# A nanobody against a CHAD domain-containing protein

A proline set within a helix, its ring flanked by leucines, marked the site that this nanobody (VHH) covered on a CHAD domain-containing protein from Bacillales. All structures and binding outcomes here were computed, and none was measured.

Target sequence: MENLTAEEKQQSVEAFKSIIRKSEKALSHMKTDAPQTRLLEKRMKAARIGAETLLARWEGRELDVCKTDLIEAKKELASLLLTLPSFLKRSKEGSGQRTYIMRRIEAIKVAVFYLDDLIEKIE

Starting nanobody: QVQLQESGGGSVQAGGSLTLSCAASGYNSKVELDGWFRQAPGKENEGVAAIVISVSFITYADSVKGRFTISRDNAKDTVYLRMNSLKPEDTAIYYCASIVSRRGGGLIDLYWGQGTQVTVSS

Structure prediction before any mutation:
């Protein structure tokens, strides 16, 4: 984890920003209070916390997120480590979609590591 | 050439136990994550358990938590899934998968095994 290049760090933050951007677009077409809407909002919140956690670690930014939200974000991001590899299995080798999924998996691994460490140190 | 080979599948009665093994060979880069995935008839492939090796972070699907245990023998590059208190809904083809980092690039490669059948009878 600590041997990430500047490019790898940038790609990890960008992967979370891409999740957020796609989620915002999808949400703009969905009804408020639908179960699917709430699930997507939860994922988007976890992605924001993931990006903020990376930026706090790498750039020294303040992380203003309560322990409960850190725990929930870790849970949501960890669940993606159980789903994205299955999606990657269905993607075509060498495609832009496959590269996109790979970058998400890498970013999530790093974020979950830092979130786990941070949660243990609070309290 | 990375190769993953599952073993240990079979048929058991509900409440029984099985241990799956996934022997890996041919790694030439850092292994980041090992995981077990399954596909039941008519269902999508789903993640069962994963371990992020560098930090020993382990996660399980809610449906198997408390019943299944993932572990890794780093000396043998072998991943295990110990499955206790098996239920008919655990019936599936189980696959191991490895995520390997590419040196210096920030990208990963994903490898899958061939799968092993687990059948749990009522």
């Amino acid at each position: 984890m600590e041997n990430l290049t500047a490019e790898e760090k940038q790609q990890s933050v960008e992967a979370f920003k891409s999740i957020i951007r796609k989620s915002e677009k999808a949400l703009s077409h969905m009804k408020t209070d639908a179960p699917q809407t709430r699930l997507l909002e939860k994922r988007m919140k976890a992605a924001r916390i993931g990006a903020e956690t990376l930026l706090a670690r790498w750039e020294g930014r303040e992380l203003d997120v309560c322990k409960t939200d850190l725990i929930e974000a870790k849970k949501e991001l960890a669940s993606l480590l159980l789903t994205l590899p299955s999606f990657l299995k269905r993607s075509k080798e060498g495609s832009g979609q496959r590269t996109y999924i790979m970058r998400r998996i890498e970013a999530i691994k790093v974020a979950v590591f830092y979130l786990d460490d941070l949660i243990e140190k609070i309290e | 050439q990375v190769q993953l080979q599952e073993s240990g599948g079979g048929s058991v009665q509900a409440g029984g136990s099985l241990t799956l093994s996934c022997a890996a060979s041919g790694y030439n880069s850092k292994v980041e994550l090992d995981g077990w995935f399954r596909q039941a008839p008519g269902k999508e492939n789903e993640g069962v358990a994963a371990i992020v090796i560098s930090v020993s972070f382990i996660t399980y699907a809610d449906s198997v938590k408390g019943r299944f245990t993932i572990s890794r023998d780093n000396a043998k590059d072998t991943v295990y899934l110990r499955m206790n208190s098996l239920k008919p809904e655990d019936t599936a083809i189980y696959y191991c998968a490895s995520i390997v980092s590419r040196r210096g690039g920030g990208l990963i490669d994903l490898y899958w095994g061939q799968g092993t059948q687990v059948t749990v009878s009522s």

In the starting model, that proline, target P85, lay against binder F37, L110 and W112. Binder L33 and T59 covered target L81 and L82, respectively, while I108 in the CDR3 loop reached target M102 and I105. Among the polar contacts, binder E32 formed a salt bridge with target K109, and binder N45 hydrogen-bonded to target S86. Each trial mutated the binder and was compared with the reference, the best design up to that point.

## Trial 1: K30E and F57Y

K30E reversed a CDR1 charge that had no lasting contact with the target. F57Y added a hydroxyl to a CDR2 ring resting on target K74, A78 and V112. The variant showed greatly reduced predicted binding and could not be placed reliably on the target. The hydroxyl may have suited that largely nonpolar patch poorly, but neither mutation was tested alone.

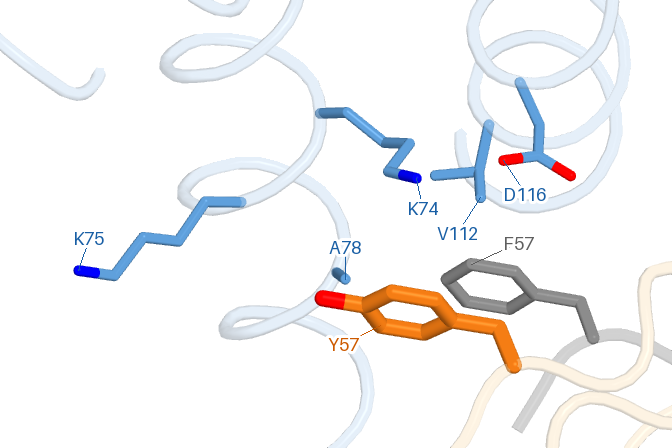
Binder F57Y near target K74, A78 and V112, with the old side chain in gray, the new one in orange and target residues in blue. Each close-up shows one of several predicted models, with close polar atoms joined by dashes; the description keeps to bonds found in a majority of the models.

## Trial 2: S54G and G104L

S54G removed a CDR2 side chain with no steady partner, and G104L enlarged a CDR3 residue that grazed target E8. The variant's affinity was estimated to be close to that of the reference. Neither new residue settled against the target, and binder I99 lost its contact with target I105. The starting design remained the reference.

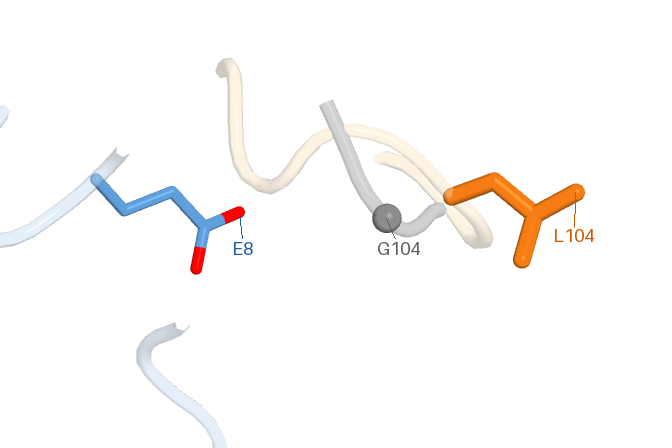
Binder G104L with target E8.

## Trial 3: L110D

L110D put an acid in place of a CDR3 leucine that lay against target P85 and L88. Scored against the reference, the variant's predicted binding was judged better. D110 still touched L88 and formed a salt bridge with target R98. Elsewhere, binder I108 gained contact with target L88, while binder I99 left target I105. The charge pair probably outweighed the lost nonpolar contact, and L110D was carried forward.

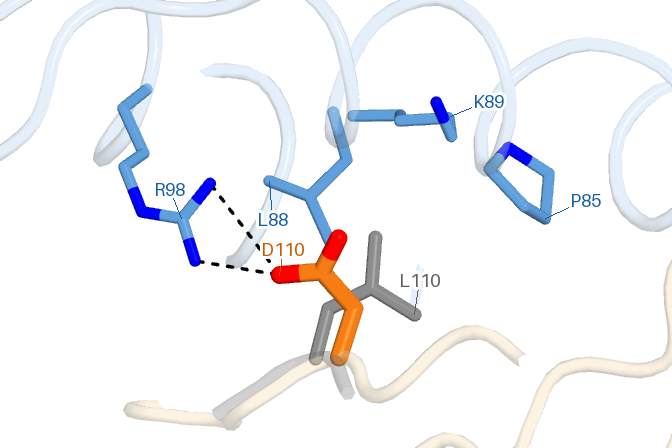
Binder L110D with target P85, L88, K89 and R98.

## Trial 4: I99Y

I99Y placed a large aromatic residue in CDR3, where isoleucine had only brushed target P85 and L88. In the prediction, it made for a much worse binder. No dependable pose emerged, so contacts could not explain the loss. One possibility was that tyrosine needed more room than the middle of the interface offered.

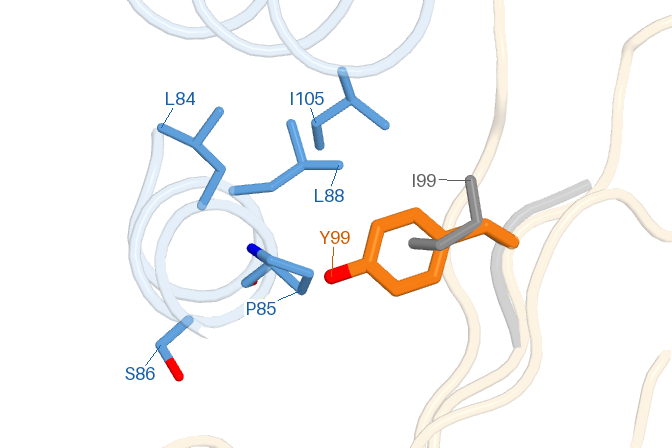
Binder I99Y, laid onto the earlier design's pose, with target P85, L88 and I105.

## Trial 5: F57P

F57P replaced the CDR2 ring that touched target K74, A78 and V112. The predicted effect was weaker binding. P57 kept K74 and V112 but lost A78, and binder V52 and I108 parted from target K109 and L88, respectively. Proline's short reach and constrained backbone may have shifted how the binder sat.

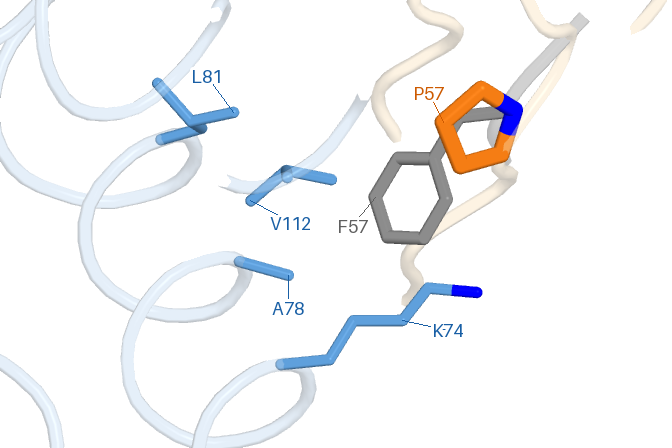
Binder F57P with target K74, A78, L81 and V112.

## Trial 6: G104N

G104N gave a polar side chain to the CDR3 glycine that skimmed target E8. Computationally, the variant bound comparably to the reference, and it was not kept. N104 found no stable partner, which suggested that this position lay outside the working interface.

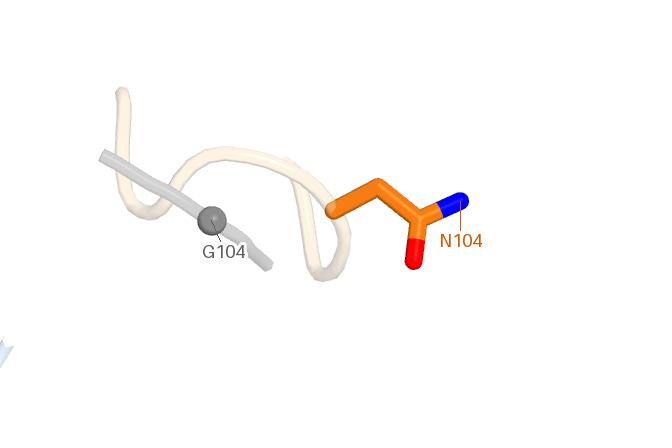
Binder G104N, with the old binder laid onto the new pose and no target residue near enough to draw.

## Trial 7: A50F

A50F enlarged a CDR2 alanine that made only glancing contact with target L82. The variant showed reduced binding in the model. F50 reached target L81 and P85, but binder I108 lost target L88. The ring may have acted as a wedge in an already covered area, gaining local contact at the expense of the wider fit.

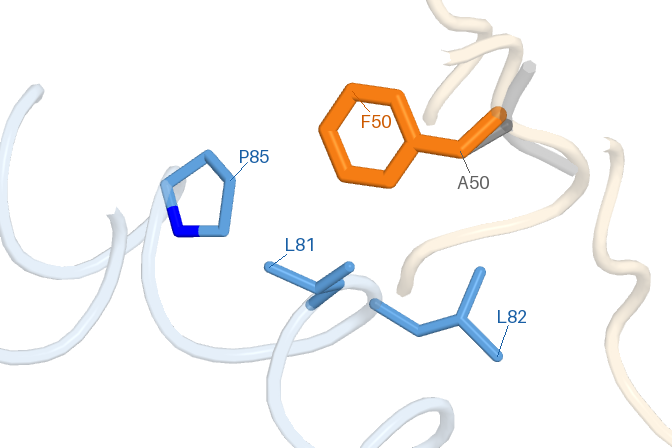
Binder A50F with target L81, L82 and P85.

## Trial 8: R103K

R103K exchanged one positive side chain for another at a CDR3 position with no persistent target contact. Affinity was estimated to be near that of the reference, which stayed in place. K103 also remained free of the target, as seemed reasonable for a conservative change away from the contact surface.

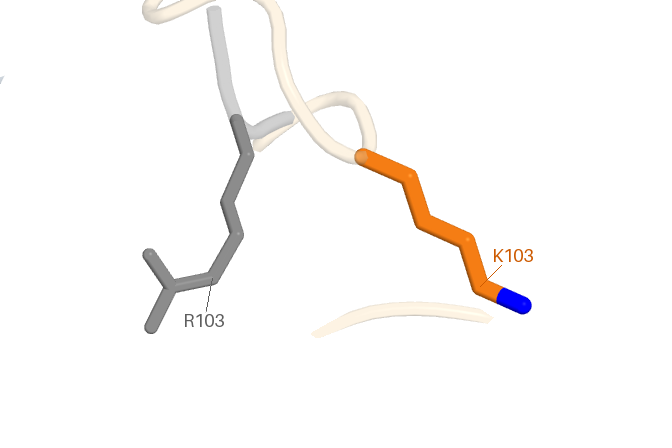
Binder R103K, with the old binder laid onto the new pose and no target residue within drawing range.

## Trial 9: F57L and D110W

F57L shortened the side chain lying on target K74, A78 and V112. D110W replaced the aspartate that touched target L88 and paired with target R98. Against the reference, the variant's computed binding was judged far worse.

L57 kept K74 and A78, while W110 lay along target L88, K89 and R98 without a salt bridge. Binder I108 lost target L88 and M102. Binder E44 gained a salt bridge to target R90, and binder N45 a backbone hydrogen bond to target S86. Losing the R98 pairing and displacing I108 were plausible causes, though the two mutations were not separated.

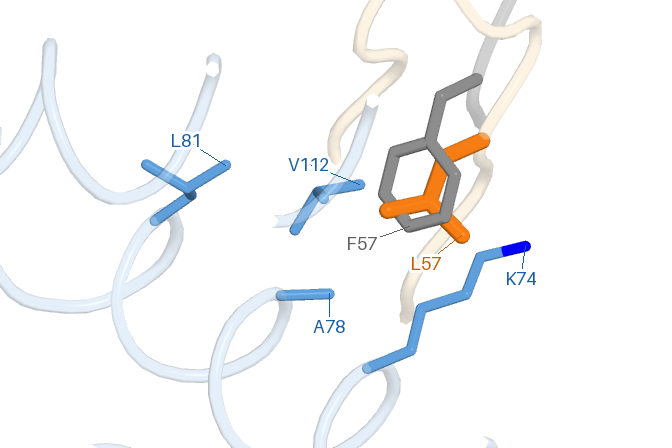
Binder F57L with target K74, A78, L81 and V112.

## Trial 10: S54F

S54F put an aromatic ring on the CDR2 position where serine had no regular contact with the target. It made for a better predicted binder. F54 nestled against target M1, K109, V112 and F113, probably burying nonpolar surface that neither serine nor glycine could reach.

The surroundings adjusted as well. Binder E44 paired with target R90, binder N45 gained a backbone hydrogen bond to target S86, and binder V52 moved from target K109 to L81. Binder G47 lost its backbone hydrogen bond with target L82, and binder F57 left target K74. S54F joined L110D in the reference.

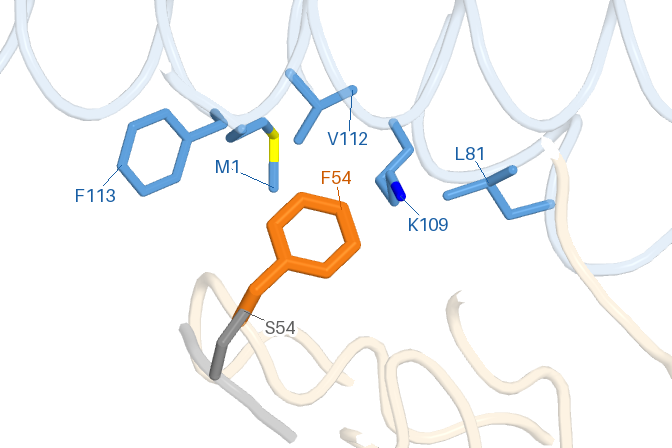
Binder S54F, with the old binder laid onto the new pose, beside target M1, K109, V112 and F113.

## Trial 11: I99Y

I99Y was tried on the reference that now carried F54, in which I99 rested on target P85. The expected effect was much weaker binding. As in trial 4, the variant had no trustworthy pose. The same result in both backgrounds suggested a local limit on side-chain size or shape.

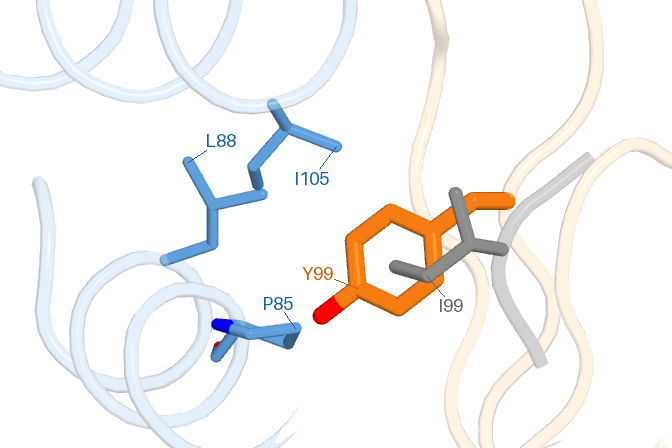
Binder I99Y with target P85, L88 and I105.

## Trial 12: F57L and I108F

F57L trimmed a ring that by now touched target K75 and A78. I108F enlarged the CDR3 residue lying on target M102 and I105. Computationally, the binder carrying both bound favorably compared with the reference.

L57 contacted target K74 and A78, and F108 added target L88 while keeping M102 and I105. Binder N45 lost a hydrogen bond to target S86. The new ring may have filled its hydrophobic patch more completely, but the gain could be assigned only to the pair. Both mutations were carried forward. Leucine's presence here also pointed to D110W as the likelier problem in trial 9.

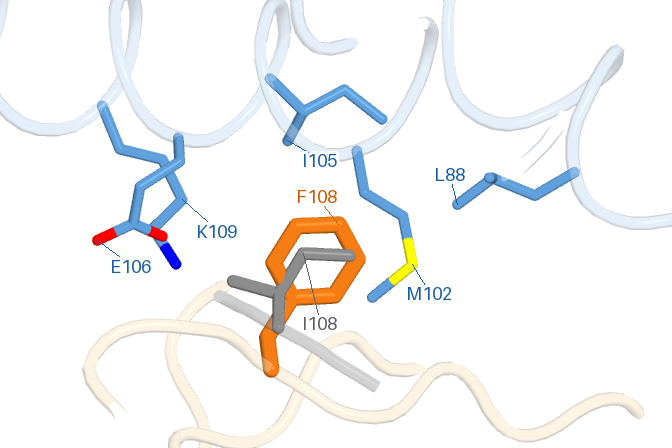
Binder I108F with target L88, M102 and I105.

## Trial 13: G105K

G105K added a positive charge at a CDR3 glycine in marginal contact with target E8. The variant showed essentially unchanged predicted binding and was set aside. K105 still only grazed E8, forming no salt bridge, and binder L107 lost contact with target R103. A nearby opposite charge was apparently not enough to hold the lysine in place.

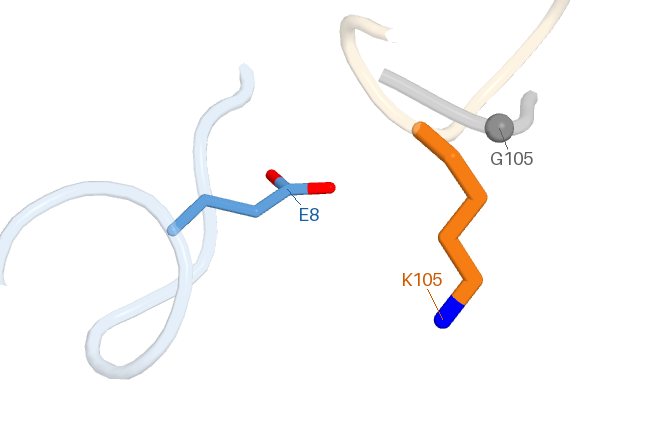
Binder G105K with target E8.

## Trial 14: G105R

G105R put arginine at the same glycine on the fringe of target E8. Its affinity was estimated to be about that of the reference, which was retained. R105 made no sustained target contact. Like lysine, it probably stayed mostly in solvent.

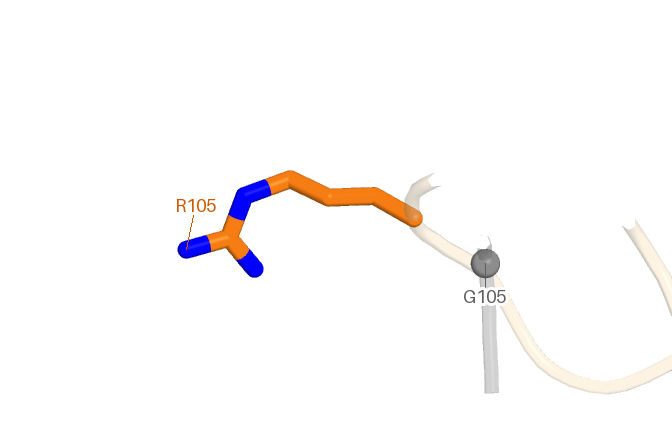
Binder G105R, with no target residue close enough to draw.

## Trial 15: F54P

F54P replaced the ring seated against target M1, K109, V112 and F113. Compared with the reference, its modelled binding was judged worse. P54 had no steady hold on the target, and binder V52, V55 and L57 lost target L81, V112 and K74, respectively. New hydrogen bonds from binder E32 and N45, and a contact between binder L57 and target V112, evidently did not compensate. The result supported a role for the ring, although proline may also have distorted the loop.

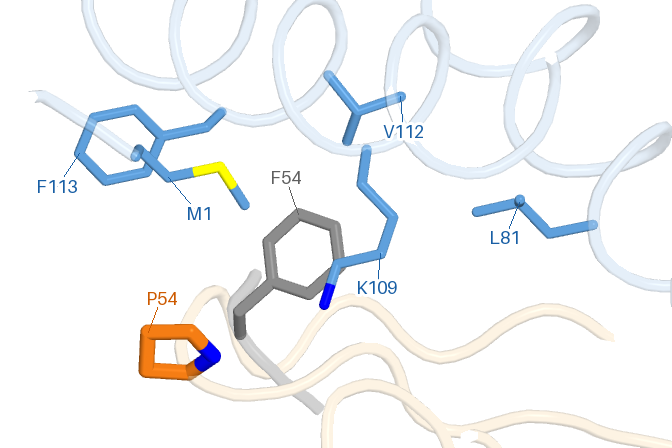
Binder F54P with target M1, L81, K109, V112 and F113.

## Trial 16: R102L

R102L removed the charge from a binder CDR3 residue that lightly touched target M102. It made for a worse binder in the prediction. L102 had no consistent target contact, and binder L107 lost target R103. These contacts did not explain the drop, since the same L107 contact disappeared in trial 13 without a clear cost. The arginine may have helped shape the loop.

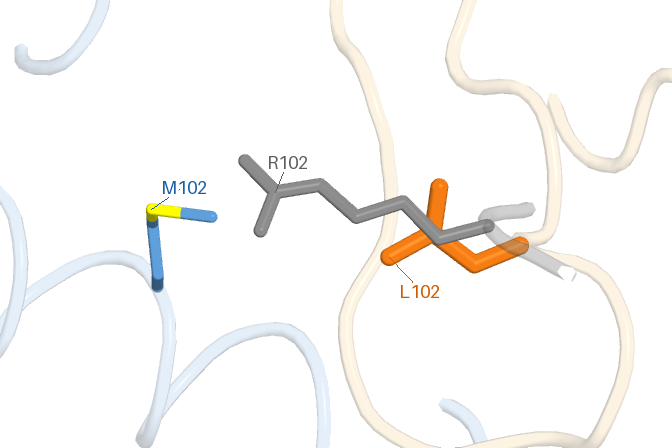
Binder R102L with target M102.

## The resulting design

The best design was the one from trial 12, carrying S54F, F57L, I108F and L110D. It was predicted to bind far better than the starting nanobody, and its interface was modelled with confidence.

Final sequence: QVQLQESGGGSVQAGGSLTLSCAASGYNSKVELDGWFRQAPGKENEGVAAIVIFVSLITYADSVKGRFTISRDNAKDTVYLRMNSLKPEDTAIYYCASIVSRRGGGLFDDYWGQGTQVTVSS

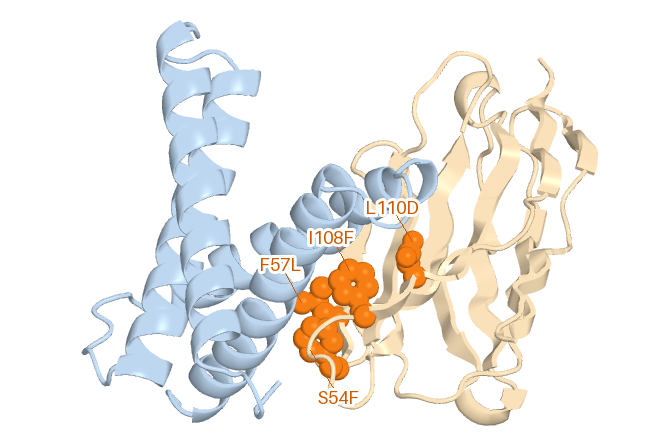
The whole final complex, with the target in pale blue, the binder in pale orange and the side chains that differ from the start as orange spheres.

## What the predictions favored

The predictions favored nonpolar coverage of the target's helices, supported by charge pairs. Binder L33, F37, V52, T59, I99 and W112 covered the stretch around target L81, L82 and P85. Binder position 54 did best with an aromatic ring reaching target V112 and F113. Phenylalanine at 108, across target L88, M102 and I105, was favored together with leucine at 57. Position 110 did best with an acid facing target R98, alongside the salt bridges from binder E32 to target K109 and from binder E44 to target R90.

The predictions disfavored the large rings tried at binder positions 50 and 99 near the central proline, as well as proline at 54 or 57 and leucine in place of R102. K30E with F57Y, and F57L with D110W, fared poorly as pairs. The mutations tried at binder positions 103 to 105 offered no predicted gain, even with a positive charge near target E8.